The target is bis(5'-nucleosyl)-tetraphosphatase [asymmetrical].

Target sequence: MAKTEEEWSAGVILFRLRRGGQGKDKDKDKEEQWEREYLLLQHREGHWDFPKGHIEPTEDLKEAACRELREETQIDSTKLIPGFQGLIEYDLERGGRSIEKRVIYFLGETEVEEVRLSKEHQAFVWFGYREALERLTYENSRFLLRQAEQFLKEKEEEDRSRGREE

Starting binder: MSDRNRAPTFEDEAEFALALIREIARHMGIEATEEEVRRMGEIIRDEFGPDLVDASLDTLGEMIAYARRKLRERRQ

Backbone model:
């Protein structure tokens, strides 16, 4: 009797801040400000997703996410943003076996510029929010990105309301 | 994967912990009602602390097995 395999992975929705392109949208009335760019990787099979990989049963979840990010991209300086976690579930088939996949995502920020891909990926791009939504292959990843962006916007709004200074 | 579109985000680590406990218990073959998951979460928090994301999958499984046993002892 063939058994369904289970895979647990951890990943990071990773962003960086870049100075925004003023004048991209003339209706944007905000002052010069930083824009978020999200790192997406293209797997050799063609799909685009966040960096992620298998969790070893004995490592903690945050450690696994950061280790996988480092292995996939060589990025080793990441600030995990507290208060945001995601859990994605789906089934896939590999070699005729059904696999129940679970992915735990954390939200992270980096200042590192360089990305060096592992052999499992063929491309990477830092996308602005809208472009990342369009590029992501899977709807559950898009949903997660929308939630991450909303979370970050709410956090910025709280900080502005609380920390207004001269 | 036409409908496996469950991607909840958790701004509260306690809510994430409950979701994680539910998923790991399910994969361990443990049937638990939502109330039992909540009670297991309380037991785990009280015995092991609140930060489940600082634990391994193996350790989380052990915590869940422990909490399940404590629930059954209380029902006697």
């Amino acid at each position: 009797m063939a058994k369904t395999e289970e895979e647990w992975s951890a990943g990071v929705i990773l962003f960086r801040l870049r100075r925004g392109g003023q004048g991209k949208d003339k209706d944007k009335d905000k002052e010069e400000q930083w824009e978020r760019e999200y790192l997406l990787l293209q797997h050799r099979e063609g799909h685009w997703d966040f960096p992620k990989g298998h969790i070893e049963p004995t490592e903690d979840l945050k450690e696994a996410a950061c280790r996988e990010l480092r292995e996939e991209t060589q990025i080793d300086s990441t600030k995990l943003i507290p208060g945001f976690q995601g859990l994605i579930e789906y089934d896939l088939e590999r070699g005729g076996r059904s696999i129940e996949k679970r992915v735990i995502y954390f939200l992270g920020e980096t200042e590192v510029e360089e990305v060096r891909l592992s052999k499992e990926h063929q491309a990477f791009v830092w996308f602005g929010y809208r472009e990342a939504l369009e590029r992501l292959t899977y709807e559950n990843s898009r949903f997660l990105l929308r939630q991450a962006e909303q979370f970050l916007k709410e956090k910025e709004e709280e900080d502005r309301s609380r920390g207004r200074e001269e | 994967m036409s409908d496996r579109n469950r991607a909840p985000t958790f701004e509260d680590e306690a809510e994430f912990a409950l979701a994680l406990i539910r998923e790991i218990a399910r994969h361990m073959g443990i049937e638990a009602t939502e109330e039992e998951v909540r009670r297991m979460g309380e037991i785990i928090r009280d015995e092991f602390g609140p930060d489940l994301v600082d634990a391994s999958l193996d350790t989380l499984g052990e915590m869940i097995a422990y909490a399940r046993r404590k629930l059954r002892e209380r029902r006697q």

Every structure and every effect on binding described here is a computed prediction, not a measurement.

The first round puts alanine in place of the binder's Glu23, a residue in its first helix that forms a salt bridge with the target's Arg102 but also lies against the like-charged Glu89. Compared with the starting binder, the predicted advantage goes to the variant, which becomes the working design. Ala23 nestles against the target's Trp8 and Arg102, and the binder's Phe16 gains contact with the target's Gly86 and Leu87, though some contacts near the binder's N-terminus lapse. Shedding the repulsion and bulk probably outweighs losing the salt bridge.

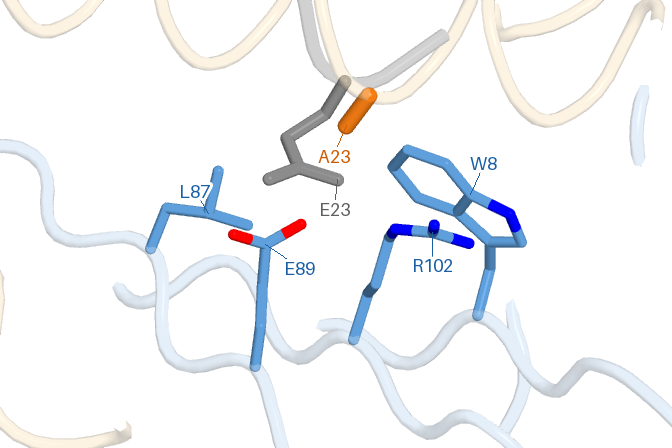
Alanine (orange) replaces Glu23 (gray) near the target's Trp8, Leu87, Glu89 and Arg102 (blue). Only one of the repeated predictions is pictured each time, with dashes for its possible hydrogen bonds; the description keeps to bonds found in a majority of the models.

Round two tries arginine in place of the binder's Met1, which has no consistent contact in the working design. This binder is predicted to stick about as well as before, so Met1 stays. Arg1 only grazes the target's Leu92 and Glu93, perhaps because the chain end is too mobile to hold a partner.

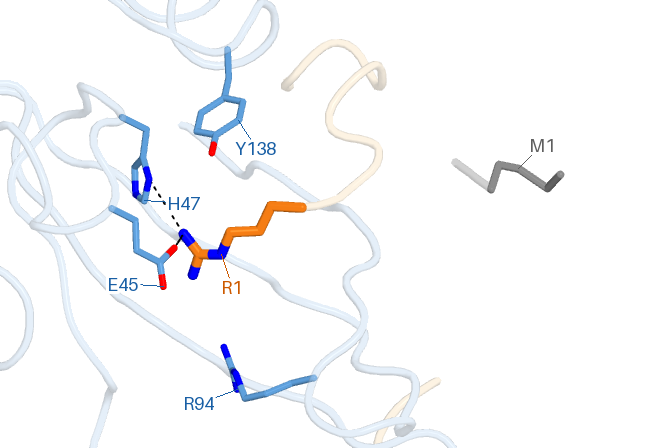
Arginine in place of Met1, with the old binder overlaid on the new pose and the target's Glu45, His47, Arg94 and Tyr138 drawn.

Round three puts lysine in place of Ala7, isoleucine in place of Ala23 and glutamate in place of Asp58. Ala7, in the binder's strand, has no lasting contact; Ala23 touches the target's Trp8 and Arg102; and Asp58 rests on the target's Pro57, with a hydrogen bond between their backbones. The model expects diminished binding, and none of the three is kept. Lys7 finds no partner, Glu58 repeats the old contacts, and Ile23 additionally reaches the target's Leu87, while the binder's Arg4 leaves the target's Tyr90. Crowding at position 23 is possible, but no single substitution can be blamed.

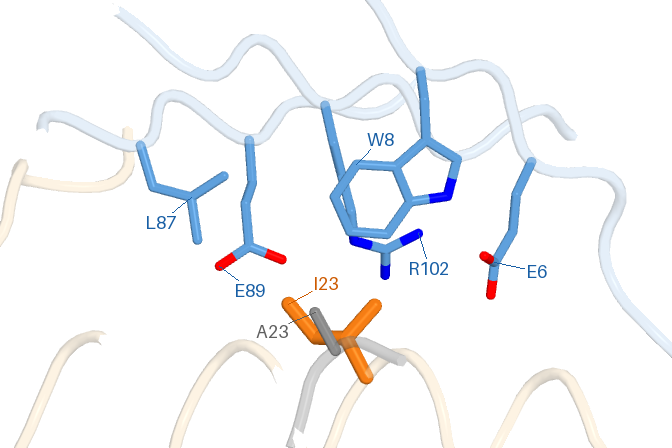
Isoleucine in place of Ala23, with the target's Glu6, Trp8, Leu87, Glu89 and Arg102.

Round four tests serine in place of Asp58, where the binder's third helix meets the target's Pro57. The predicted binding is about equally strong, and Asp58 remains. Serine keeps the backbone hydrogen bond and also bonds to the backbone of Pro57, suggesting that this contact does not need an acidic side chain.

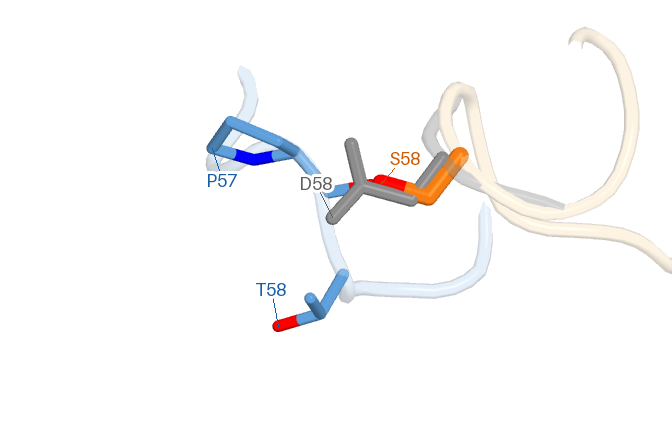
Serine in place of Asp58, beside the target's Pro57 and Thr58.

Round five brings valine in place of Thr9, glutamine in place of His27 and leucine in place of Asp54. Thr9, in the binder's strand, has no stable partner; His27, in its first helix, hydrogen-bonds to the target's Glu6; and Asp54, in a loop, forms a salt bridge with the target's Lys62. The variant shows improved binding in the prediction, and all three carry forward.

Val9 settles against the target's Phe143 and Leu144, greasy neighbors that should suit it better than threonine. Gln27 stays beside Glu6 and hydrogen-bonds to the target's Trp8. Leu54 merely brushes the target, but the binder's nearby Val53 and Ser56 gain hydrogen bonds to the backbone of the target's Leu61 and Pro57. This round cannot divide the credit.

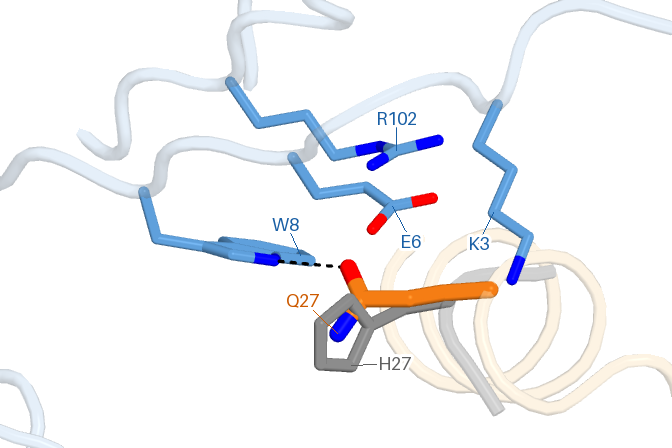
Glutamine in place of His27, with the target's Lys3, Glu6, Trp8 and Arg102.

Round six returns to arginine in place of Met1, still unattached at the binder's tip. The predicted verdict is neutral, and the working design stands. This time Arg1 skims the target's Asp91, Leu92 and Tyr138, a drift consistent with a loose terminus.

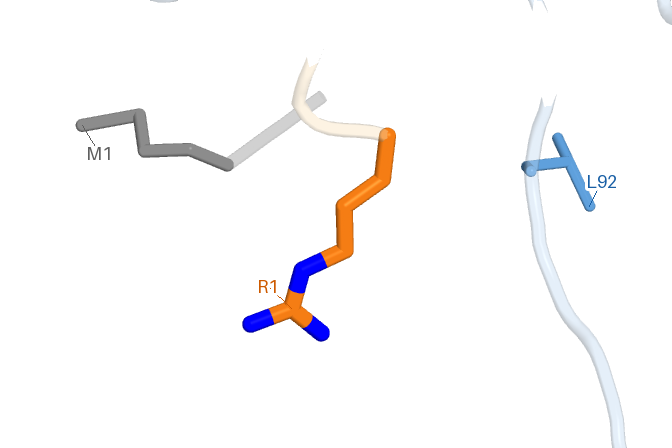
Arginine in place of Met1 near the target's Leu92, with the old binder overlaid on the new pose.

Round seven puts methionine in place of Ile24, which leans on the target's Trp8 from the binder's first helix. The variant has the predicted advantage and becomes the working design. Met24 touches the same tryptophan, but its neighbors shift: the binder's Ala7 reaches the target's Leu144, Leu20 reaches Ile104, and Gln27 hydrogen-bonds to Arg102. The binder's Arg4 and Val53 lose contacts. A flexible, unbranched side chain may fit the indole ring more comfortably and let the helix settle.

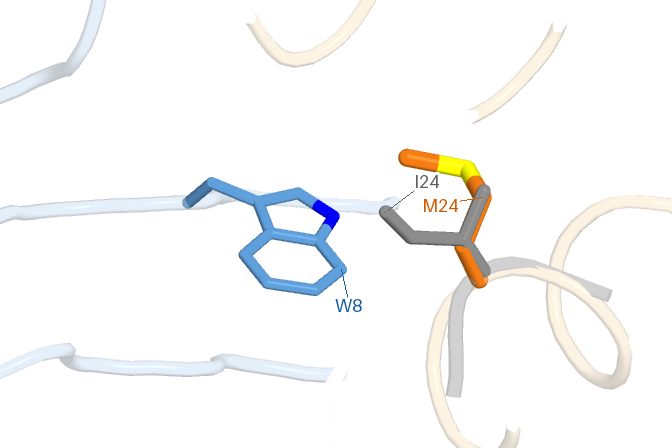
Methionine in place of Ile24, against the target's Trp8.

Round eight combines leucine in place of Ala23 with valine in place of Leu57. Ala23 sits by the target's Trp8 and Arg102, while Leu57, in the binder's third helix, contacts the target's Trp8, Ile55 and Leu61 and shares a backbone hydrogen bond with Pro57. This binder is predicted to stick far worse, and both substitutions are dropped.

Leu23 adds contact with the target's Glu89, but Val57 retains only Trp8, and the binder's positions 54 and 55 lose their backbone bonds to the target's Leu61 and Asp60. Valine may be too short to anchor this region, although extra bulk at position 23 could also contribute.

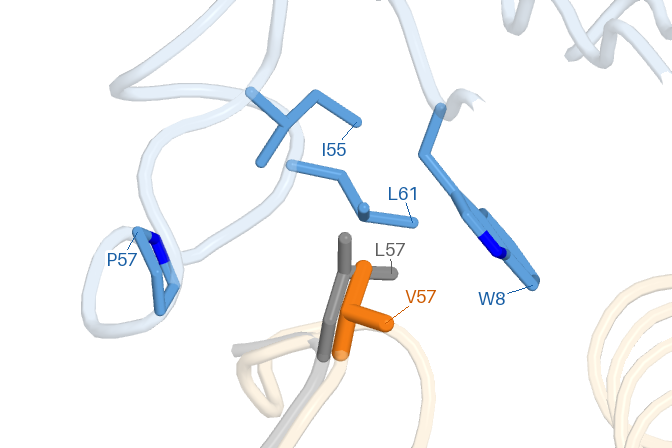
Valine in place of Leu57, with the target's Trp8, Ile55, Pro57 and Leu61.

Round nine restores aspartate in place of Leu54, whose backbone now hydrogen-bonds to the target's Leu61. The model expects weaker binding, so leucine stays. Asp54 makes only glancing contact with the target's Asp60 and Lys62, without recovering its old salt bridge, and both positions 54 and 55 lose their backbone bonds. Leucine may help by shaping the binder's loop, or by keeping a negative charge away from Asp60.

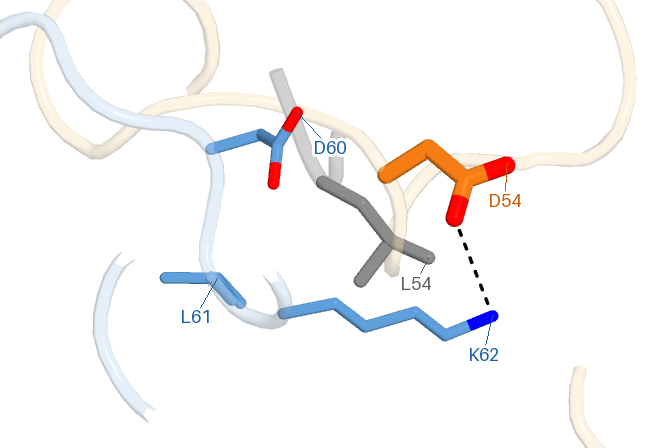
Aspartate in place of Leu54, near the target's Asp60, Leu61 and Lys62.

Round ten tries valine in place of Leu20, which spans the target's Trp8 and Ile104 from the binder's first helix. The result is a predicted drop in binding strength, and Leu20 is retained. Val20 reaches only Trp8, while the binder's Leu57 loses the target's Leu61 and Ala7 loses Leu144. The shorter side chain probably leaves this hydrophobic patch underfilled.

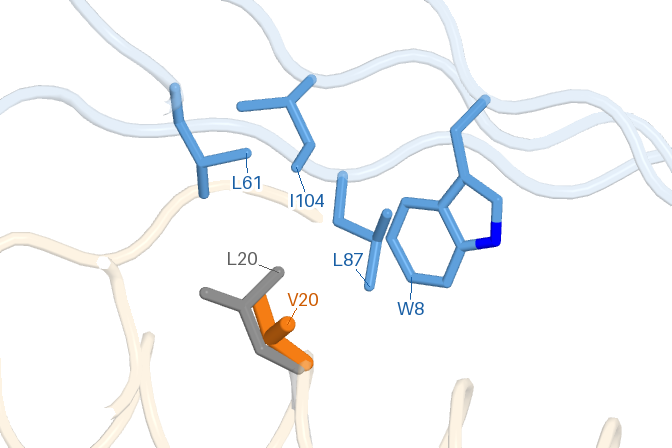
Valine in place of Leu20, with the target's Trp8, Leu61, Leu87 and Ile104.

Round eleven puts leucine in place of Asp3 and methionine in place of Pro8. Asp3, in the binder's N-terminal loop, has no regular partner, while Pro8, in its strand, touches the target's Leu87 and pairs with its backbone. The variant shows better predicted binding, and both join the working design.

Leu3 lies against the target's Glu89, Tyr90, Glu100 and Arg102, and its backbone hydrogen-bonds to Asp91. Met8 keeps the Leu87 contacts and extends to Glu89. The binder's Arg6 gains a backbone bond and a salt bridge with Glu89, while Arg26 switches from Glu89 to Glu100 and Gln27 releases Arg102. Removing an acid from these acidic surroundings could help, as could freeing the strand from proline, but the two effects are not separated.

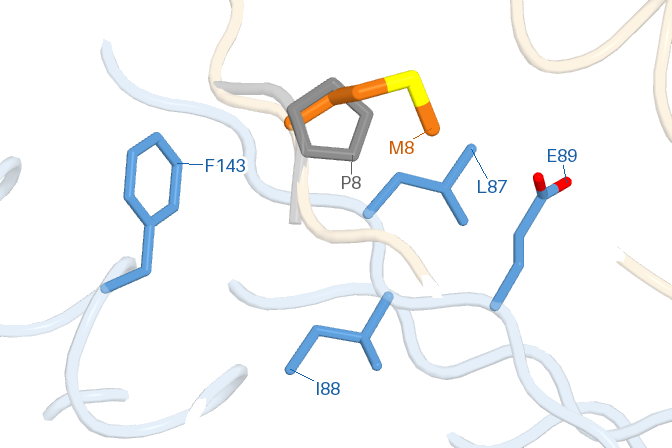
Methionine in place of Pro8, with the target's Leu87, Ile88, Glu89 and Phe143.

Round twelve has threonine in place of Glu11, histidine in place of Arg26 and glycine in place of Ala55. Glu11, just past the binder's strand, touches the target's Phe151 near the like-charged Glu154. Arg26 forms a salt bridge with the target's Glu100 but sits close to Arg102, and Ala55 bonds backbone to backbone with the target's Asp60. The predicted verdict is neutral, and nothing is adopted. Thr11 keeps Phe151, His26 hydrogen-bonds to Glu100, and Gly55 shifts its bond to Leu61. Relief from repulsion may be offset by the lost salt bridge.

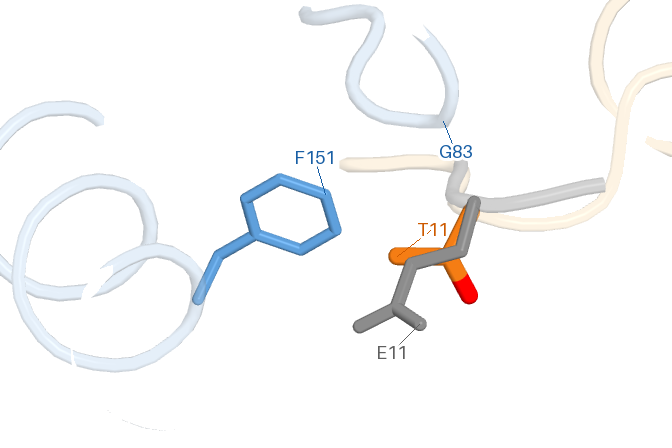
Threonine in place of Glu11, near the target's Gly83 and Phe151.

Round thirteen isolates glycine in place of Ala55, the binder loop residue bonded to the target's Asp60. The prediction is a tie, so alanine stays. Gly55 again pairs with the backbone of the target's Leu61, suggesting that the methyl group matters little while a backbone bond survives.

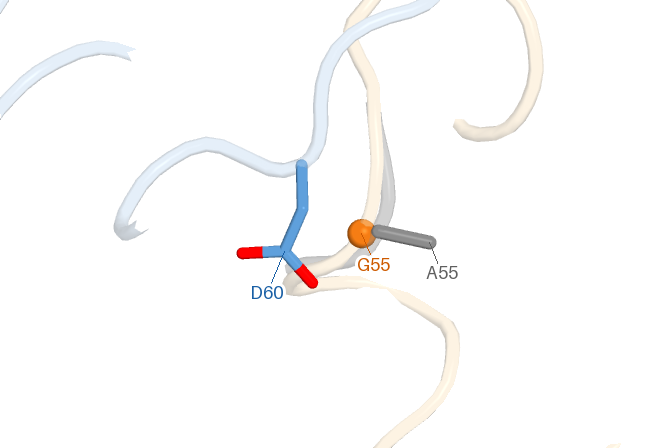
Glycine in place of Ala55, beside the target's Asp60.

Round fourteen pairs arginine in place of Met1 with alanine in place of Arg4. At the binder's N-terminus, Met1 grazes the target's Glu100, and Arg4 grazes Glu89 and Tyr90. This binder is expected to stick about as well as the working design, which is unchanged. Both replacements make the same faint contacts, so neither position seems to bear much load.

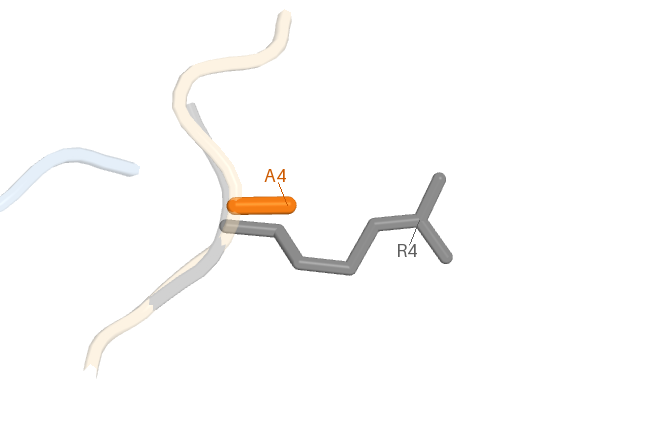
Alanine in place of Arg4, with no target residue close enough to draw.

Round fifteen tests alanine in place of Arg4 alone, at the fringe of the target's Glu89 and Tyr90. The model expects essentially unaltered binding, and Arg4 stays. Alanine brushes the same residues, implying that the long, charged side chain adds little.

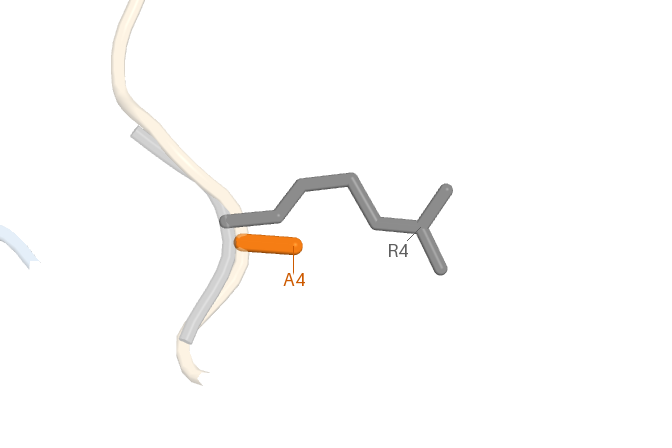
Alanine in place of Arg4 as a single substitution, with no target residue near enough to show.

The best design is the one from round eleven, carrying Leu3, Met8, Val9, Ala23, Met24, Gln27 and Leu54. It is predicted to bind far better than the starting binder, and its interface is modelled with confidence.

Final binder: MSLRNRAMVFEDEAEFALALIRAMARQMGIEATEEEVRRMGEIIRDEFGPDLVLASLDTLGEMIAYARRKLRERRQ

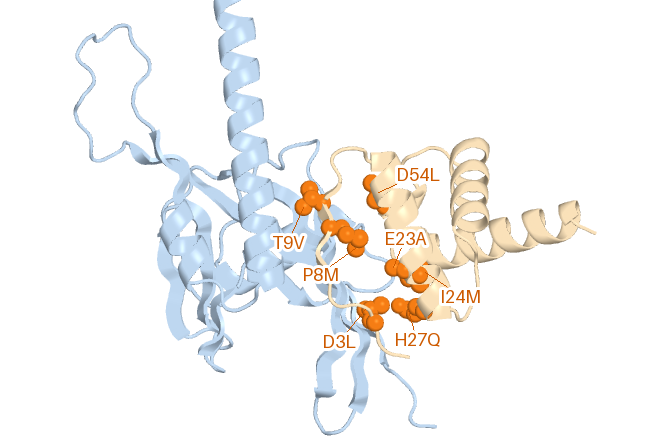
The final complex, with the target pale blue, the binder pale orange and the side chains that differ from the start as orange spheres.

For this target, the predictions favor a hydrophobic cluster around its Trp8. The binder does best with leucine at 20 to reach the target's Ile104, flexible methionine at 24, and leucine at 57 to reach Ile55 and Leu61. Small alanine is favored at 23, and glutamine at 27 supplies a hydrogen bond to Trp8.

They also favor backbone pairing on either side of that cluster. The binder's Arg6, Met8 and Phe10 follow the target's strand at Glu89, Leu87 and Gln85, with nonpolar Leu3, Ala7 and Val9 covering nearby surfaces, though the individual contributions are untested. The binder's residues 55 to 58 follow the target's loop from Pro57 to Asp60, apparently helped by leucine at 54.

The predictions argue against acids at binder positions 23 and 54 and against shortening Leu20. Shortening Leu57 and enlarging Ala23 also look risky, though both were tried only alongside other substitutions. The changes tested at positions 1, 4 and 55, and serine at 58, make little predicted difference.